Mutating a nanobody against a BetR domain protein

The target is a BetR domain protein from Occultella, possibly a single domain of it: MDEDSEARAVDATVTATVRGLAHSRRVTSASLAQLCGIGTSQMTARLNGRASWKLREVVLLARYFQVSLDDLVSGNVSLAPRPKR

The starting nanobody, numbered sequentially like the target, is: DVQLVESGGGLVQAGGSLRVSCAASGRTSSIFAMGWFRQAPGKEREFVAAIIFIIDFTYYADSVKGRFTISRDSAKNTVYLQMNSLKPEDTAVYYCAATGDNRIRFPYGGENYNYWGQGTQVTVSS

Modelled complex:
Amino acid sequence: MDEDSEARAVDATVTATVRGLAHSRRVTSASLAQLCGIGTSQMTARLNGRASWKLREVVLLARYFQVSLDDLVSGNVSLAPRPKR
Amino acid sequence: DVQLVESGGGLVQAGGSLRVSCAASGRTSSIFAMGWFRQAPGKEREFVAAIIFIIDFTYYADSVKGRFTISRDSAKNTVYLQMNSLKPEDTAVYYCAATGDNRIRFPYGGENYNYWGQGTQVTVSS
């Protein structure tokens, strides 16, 4: 896998992870947009894979969801059936 | 346990289309994601496409993006790979894979899949 393909795979993994966390914790895309300080259309573009995530957005989402940056970008996040925290 | 059975492979002309299916049976309620891999003679197995069930998220290898579509029939525990605009380079044995691991980290890592089908041959002639 070349370096550009790896970057695209990481970006897609962030998208899947954010969508998975939002799904399991019942967080709306509007709330995600507000958390990241971007417009709802901009957040929709990220969630649909039409635009890449910015590092600032990833940091804010990791903080909000209380996961490490490494886990967020690698998708090493358990979604269901629970969390016990 | 989970058993996976692929079907729908065959011979098709370049530019043509083919749909392969993967039916899951057994403890299918534990399946979190399914994917397709392929292996051409003399080459390593490579990722083709995956779907994560609970978020209906799909991901594709760059070599097939725009030509292949993975989809799921949730009522039948079956995933499909619709392959359009086929090229001779798509010739391979196509394997279905599944995992019950509820982590996202999948689309491209074969080591993250616990269950594998027997494979179905797809041959694209010029």
């Amino acid at each position: 896998m070349d370096e550009d393909s790896e970057a695209r795979a990481v970006d897609a993994t962030v998208t899947a992870t954010v969508r998975g966390l939002a799904h399991s914790r019942r967080v709306t895309s509007a709330s995600l947009a507000q958390l990241c300080g971007i417009g709802t259309s901009q957040m929709t573009a990220r969630l649909n894979g039409r635009a890449s995530w910015k590092l600032r957005e990833v940091v804010l989402l990791a903080r909000y969801f209380q996961v490490s940056l490494d886990d967020l970008v690698s998708g090493n996040v358990s979604l269901a059936p629970r969390p016990k925290r | 346990d989970v058993q996976l059975v692929e079907s729908g492979g065959g011979l098709v002309q370049a530019g043509g289309s083919l749909r392969v299916s993967c039916a899951a049976s057994g403890r299918t309620s534990s399946i979190f994601a399914m994917g397709w891999f392929r292996q051409a003679p003399g080459k390593e197995r490579e990722f083709v496409a995956a779907i994560i069930f609970i978020i209906d998220f799909t991901y594709y290898a760059d070599s097939v993006k725009g030509r292949f579509t993975i989809s799921r029939d949730s009522a039948k525990n079956t995933v499909y790979l619709q392959m359009n605009s086929l090229k001779p380079e798509d010739t391979a044995v196509y394997y279905c894979a599944a995992t019950g691991d509820n982590r996202i980290r999948f689309p491209y890592g074969g080591e993250n899949y616990n269950y594998w089908g027997q494979g179905t041959q797809v041959t694209v002639s010029s």

All structures and binding effects here are computed, not measured.

Step 1. If P107F is made in the binder's CDR3, is binding predicted to suffer?

Result: No, it is predicted to improve greatly, and this variant becomes the parent. P107 has no lasting contact, whereas F107 lies against target A12 and T13. The ring probably suits these small helical residues because they leave room for a broad side chain. Binder F106 also settles against target S74 with a backbone hydrogen bond, and binder Y59 gains a hydrogen bond to the backbone of target A9.

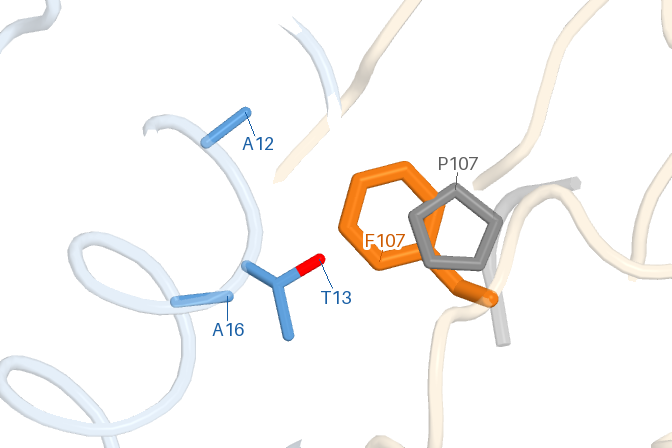
P107F beside target A12, T13 and A16, with the old side chain gray, the new one orange and target residues blue. Throughout, dashed lines are the polar contacts of just the one model drawn; a bond that most other predictions lack is treated as absent in the text.

Step 2. Briefly, what does I104Y in CDR3 do to predicted binding?

Result: It impairs it severely. I104 fits against target A16, G75 and L79 and makes a backbone hydrogen bond with G75. Y104 only grazes target G75, V77 and L79, and both it and binder R105 lose their backbone bonds to G75. Tyrosine is probably too bulky to let the loop lie close.

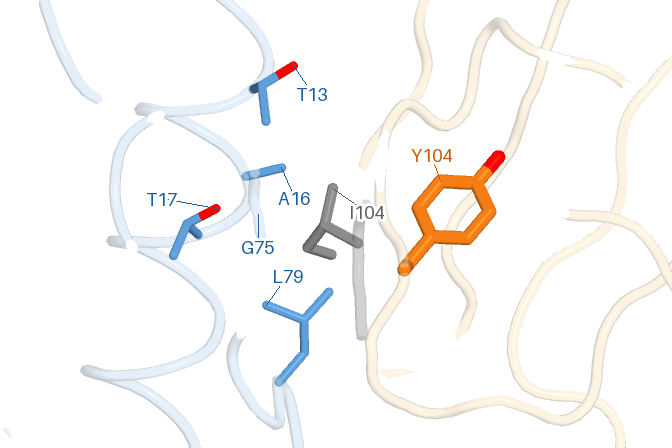
I104Y with target A16, G75 and L79.

Step 3. Is R105S, in CDR3, expected to bind less well than the parent?

Result: Yes, weaker binding is expected. R105 forms backbone hydrogen bonds with target S74 and G75, and S105 keeps only the bond to G75. Since these are main-chain contacts, arginine may help indirectly, by supporting the loop's shape.

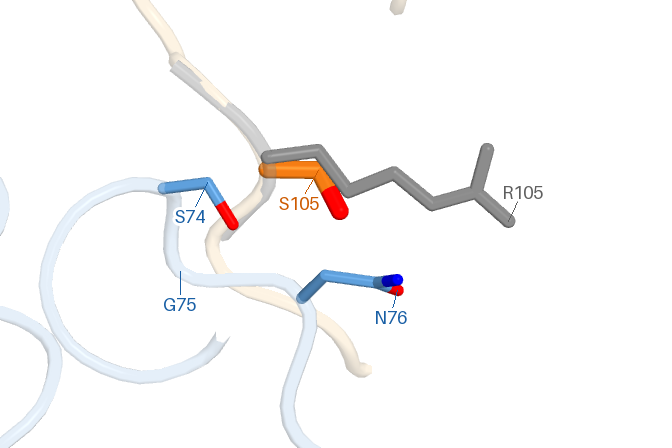
R105S near target S74, G75 and N76.

Step 4. Compare I31T+F32A, in CDR1, with the parent: which is predicted to bind more tightly?

Result: The variant is, and it becomes the parent. Position 31 has no lasting contact before or after, and A32 gives up the contact F32 had with target L79. Meanwhile binder F106 gains contact with target V10 and T13. CDR3 may settle better beside a smaller CDR1, but neither mutation can be credited alone.

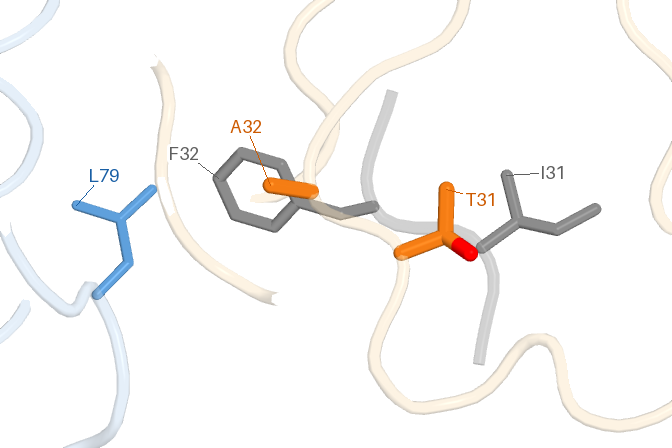
I31T+F32A with target L79.

Step 5. If R103N is made in CDR3, does modelled binding suffer?

Result: No, it holds about steady, and the parent is retained. R103 hydrogen-bonds to the backbone of target N76 and lies along target N76, V77 and S78. N103 still bonds to N76 and touches V77, so a shorter polar residue seems sufficient. Binder F106 loses target V10, T13 and V73 with no clear net cost, a warning against reading too much into those contacts.

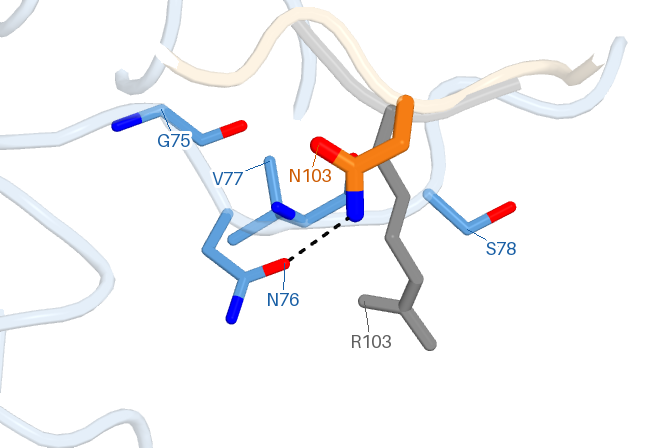
R103N beside target N76, V77 and S78.

Step 6. What is the predicted effect of Y108L, in CDR3?

Result: It weakens predicted binding. Y108 rests on target M1 and A9, while L108 reaches only A9. Binder Y59 also loses its contact and hydrogen bond with A9. The longer aromatic side chain probably covers the start of this target helix better and helps keep Y59 in place.

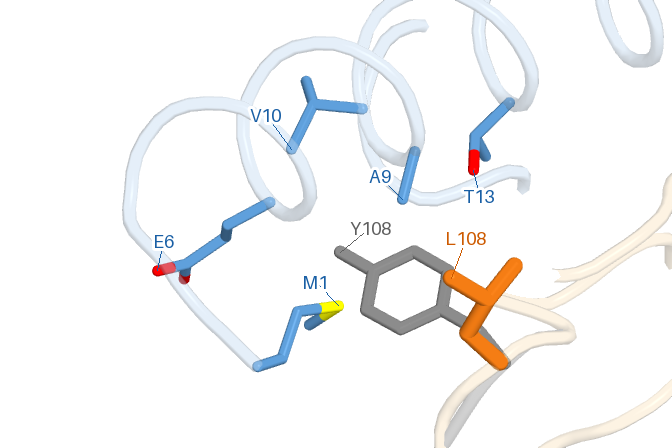
Y108L near target M1, E6 and A9.

Step 7. Is weaker binding predicted for I54T+N102R, in CDR2 and CDR3?

Result: Yes, it is predicted to bind less well than the parent. I54 sits against target H23, but the smaller, more polar T54 only brushes H23 and target L79. R102 keeps the backbone bond with L79 while losing the hydrogen bond and contact that N102 has with target S78. Either loss could be responsible.

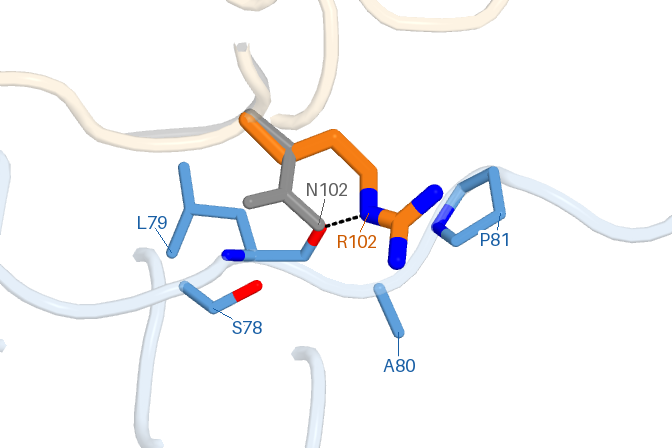
N102R beside target S78, L79 and A80.

Step 8. Between the parent and R103W+R105L, both mutations in CDR3, which has the tighter predicted binding?

Result: The parent, by a wide margin. W103 leaves the target's N76 to S78 stretch for L79, giving up the hydrogen bond to N76. L105 touches target A16, T17 and G75 but loses its backbone bond with G75. The hydrophobic pair appears to shift the loop out of register, though their separate effects are unknown.

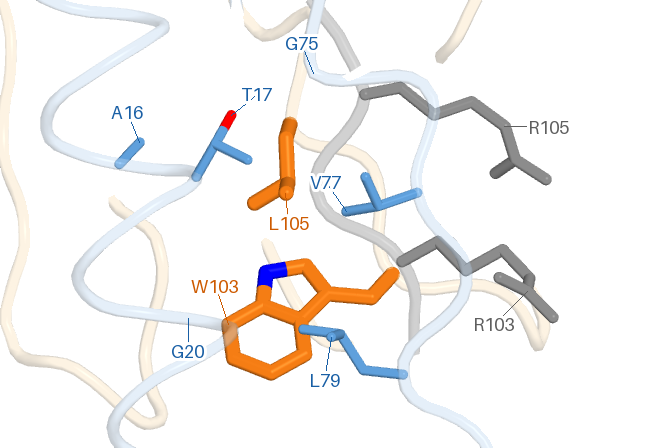
R103W+R105L with target A16, T17, G75 and L79, the old binder laid onto the new pose.

Step 9. If F106L is made in CDR3, is binding expected to suffer?

Result: Yes, it is expected to weaken. F106 spans target V10, T13, V73 and S74. L106 keeps T13, S74 and the backbone bond with S74, but reaches neither valine. Leucine may fill this hydrophobic patch less well than a ring, although step 5 suggests that lost contacts are not the whole explanation.

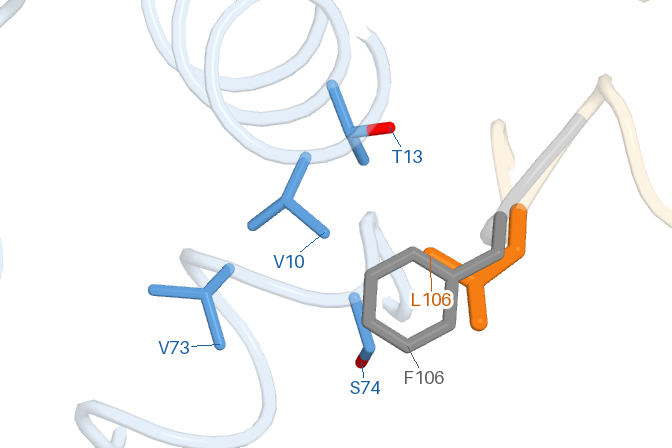
F106L among target V10, T13, V73 and S74.

Step 10. In short, how does F107Q in CDR3 affect computed binding?

Result: It impairs it greatly. Q107 makes no lasting contact where F107 covers target A12 and T13, and binder F106 slips off target V10 and V73. A flexible polar amide is probably a poor substitute for a ring lying on the methyl groups of alanine and threonine.

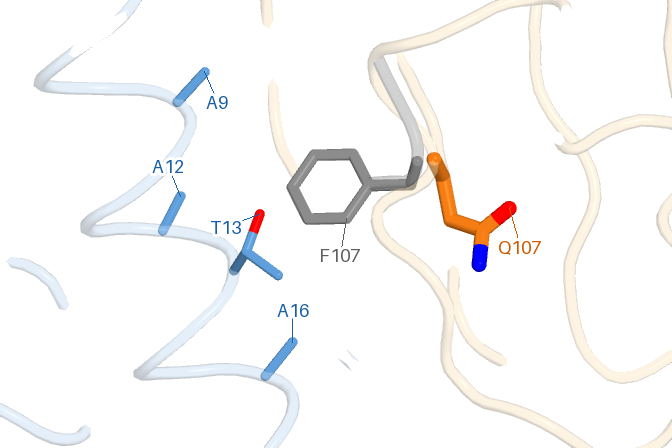
F107Q near target A12 and T13.

Step 11. Is N102H+I104L, in CDR3, expected to bind less well than the parent?

Result: Yes, much weaker binding is expected. H102 keeps the backbone bond with target L79 but trades the hydrogen bond to target S78 for contact with target A80. L104 retains the contacts of I104 and adds target T17, while binder R103 and F106 lose some of theirs. These modest shifts do not readily explain so large a drop, or say which mutation causes it.

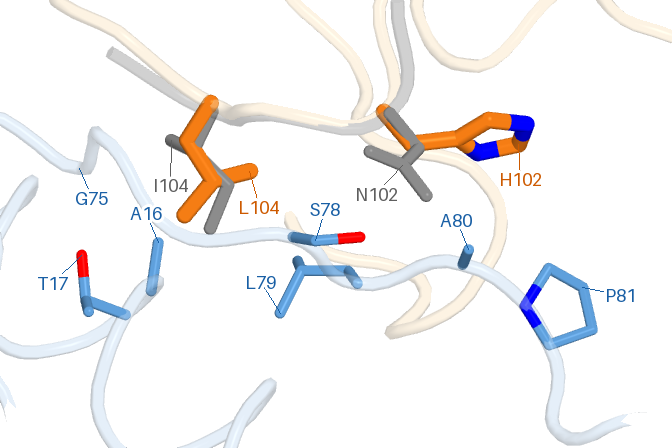
N102H+I104L with target A16, T17, G75, S78, L79 and A80.

Step 12. Compare the CDR3 reversion F107P with the parent: which is modelled to bind more tightly?

Result: The parent, by far. P107 loses target A12 and only skims target T13, and binder F106 loses target V10. This mirrors step 1 and shows that the predicted value of F107 persists after the CDR1 mutations.

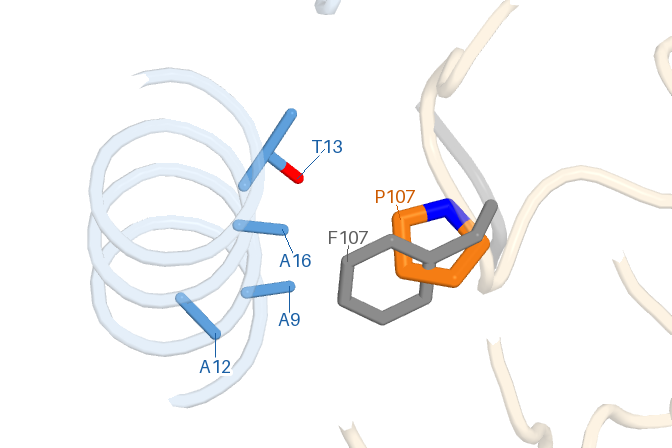
F107P near target A12 and T13.

Step 13. If Y59T is made in CDR2, does predicted binding suffer?

Result: Yes, it weakens. Y59 lies on target A9 and A12 and hydrogen-bonds to the backbone of A9, whereas T59 barely reaches A12. Threonine also has a hydroxyl, but apparently lacks the length to deliver it and the ring to cover the alanines.

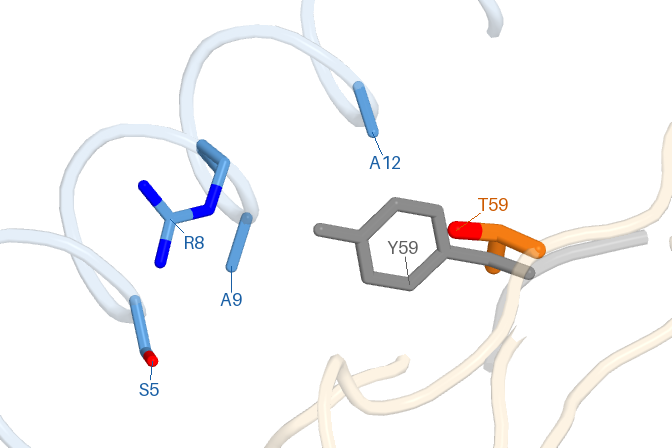
Y59T beside target A9 and A12.

Step 14. What does F106D+Y108D, in CDR3, do to predicted binding?

Result: It impairs it severely. D106 keeps the backbone bond with target S74 but loses the packing against target V10, T13, V73 and S74. D108 loses target M1 and hardly meets target A9. Short, charged side chains are probably ill suited to this largely nonpolar surface, and the target's acidic N-terminal stretch may repel them.

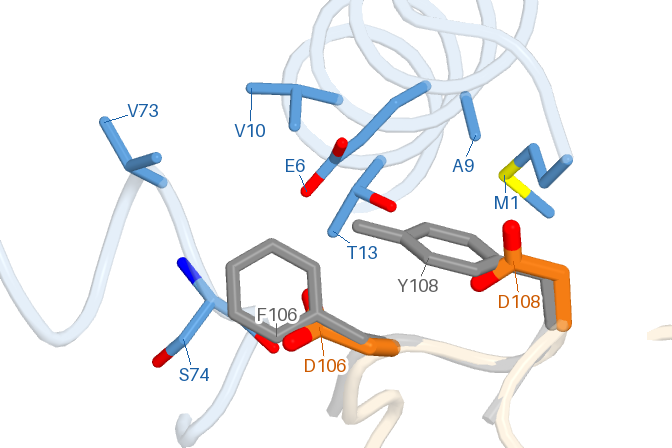
F106D+Y108D with target M1, E6, A9, V10, T13, V73 and S74.

Step 15. Is F57G+R105W, in CDR2 and CDR3, predicted to bind less well than the parent?

Result: Yes, weaker binding is predicted. F57 covers target A12, T15 and A16, while G57 has only a glancing contact with target R19. Binder Y59 also loses its hold on target A9. W105 keeps the backbone bond with target G75 and adds contact with target N76. The missing ring at 57 is the likelier cause, but it is not tested alone.

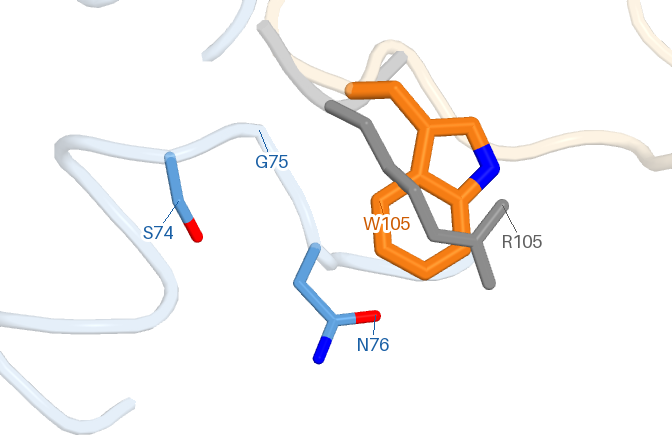
R105W near target S74, G75 and N76.

Step 16. Set I55P+Y108Q, in CDR2 and CDR3, against the parent: which is predicted to bind more tightly?

Result: The parent, by a large margin. P55 still touches target R19 and H23 but loses target A16 and the backbone hydrogen bond to R19, which binder D56 now makes instead. Q108 keeps target A9 but loses target M1, and binder Y59 comes off A9, as it does with Y108L. Proline may also distort CDR2, so both mutations could contribute.

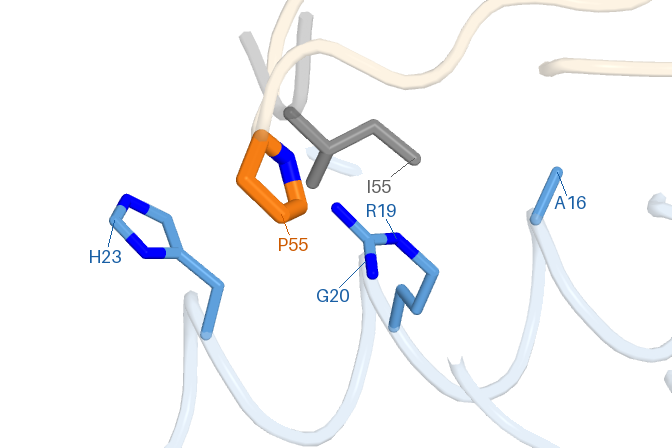
I55P beside target A16, R19 and H23.

Step 17. If G109L is made in CDR3, is binding predicted to suffer?

Result: No, it is predicted to improve, and this variant becomes the parent. Neither G109 nor L109 has a lasting target contact, so the contacts do not explain the gain. Replacing a flexible glycine may steady the loop that carries binder F106, F107 and Y108.

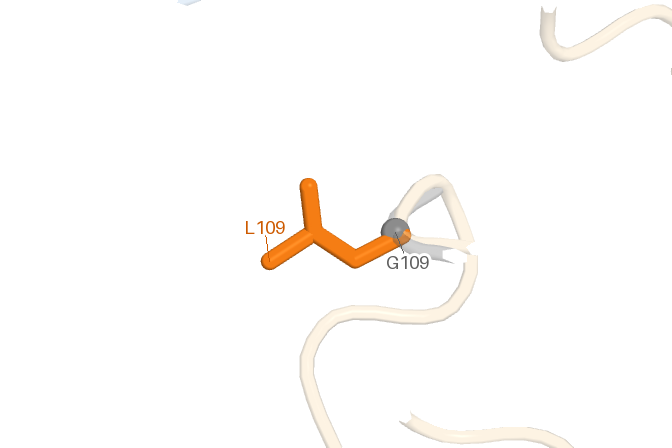
G109L, with no target residue close enough to be drawn.

Step 18. Briefly, how does F106L+F107L in CDR3 affect modelled binding?

Result: It impairs it greatly. L106 again misses target V10 and V73, and L107 loses target A12 and T13. A new hydrogen bond from binder Y108 to target E6 does not compensate. F106L alone costs less on an earlier parent, which suggests that F107L adds to the damage.

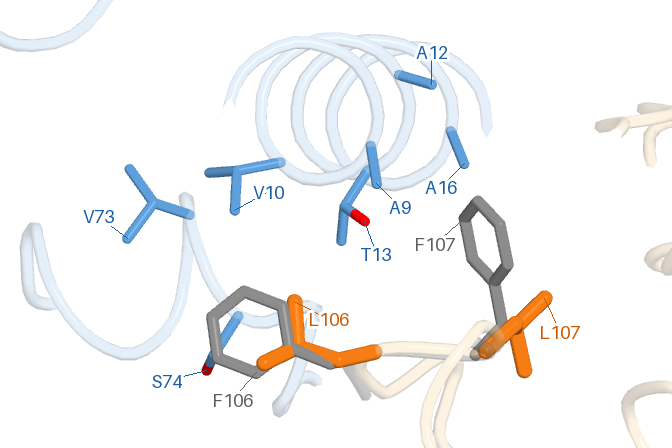
F106L+F107L with target V10, A12, T13, V73 and S74.

Step 19. Is F107I, in CDR3, expected to bind less well than the parent?

Result: Yes, weaker binding is expected. I107 holds no lasting contact with target A12 or T13. Together with the proline, glutamine and leucine variants, this suggests that the site needs the reach and flat face of a ring, and that hydrophobicity alone is insufficient.

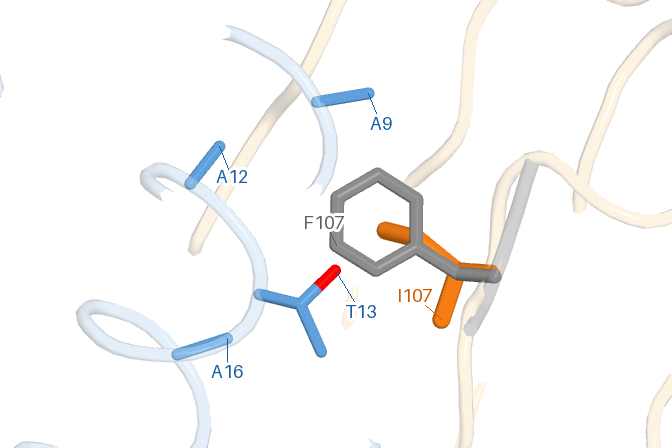
F107I near target A12 and T13.

The best design carries I31T+F32A+P107F+G109L and is predicted to bind far better than the start, with a confidently modelled interface. Its sequence is: DVQLVESGGGLVQAGGSLRVSCAASGRTSSTAAMGWFRQAPGKEREFVAAIIFIIDFTYYADSVKGRFTISRDSAKNTVYLQMNSLKPEDTAVYYCAATGDNRIRFFYLGENYNYWGQGTQVTVSS

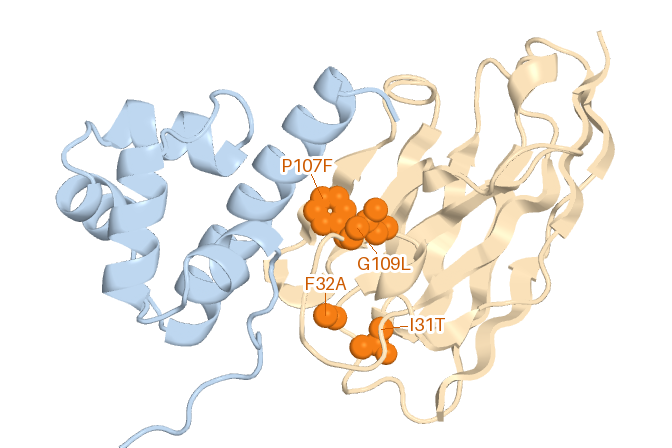
The final complex, with the target pale blue, the binder pale orange and side chains that differ from the start shown as orange spheres.

For this target, the predictions favor aromatic side chains laid over the small residues of its first helix. Binder F107 on target A12 and T13 has the strongest support. Single mutations also support binder F106 between target V10 and V73, Y108 on target M1 and A9, and Y59 with its bond to target A9. Binder F57, I55 and I54 extend the hydrophobic cover toward target H23, though they are changed only in pairs. Binder D62 hydrogen-bonds to target S5 and forms a salt bridge with target R8, but is untested.

Along the target's S74 to L79 stretch, the predictions favor preserving the backbone hydrogen bonds from binder positions 102, 104, 105 and 106. That goes with a compact isoleucine at 104, a polar arginine or asparagine at 103, and arginine over serine at 105. Asparagine remains the choice at 102, where replacements are tried only in pairs. Away from direct contact, the predictions favor leucine at 109 and the pair T31 and A32.

They disfavor tyrosine at 104, smaller or charged replacements for the interface rings, and combinations that put proline at 55 or hydrophobic residues at both 103 and 105.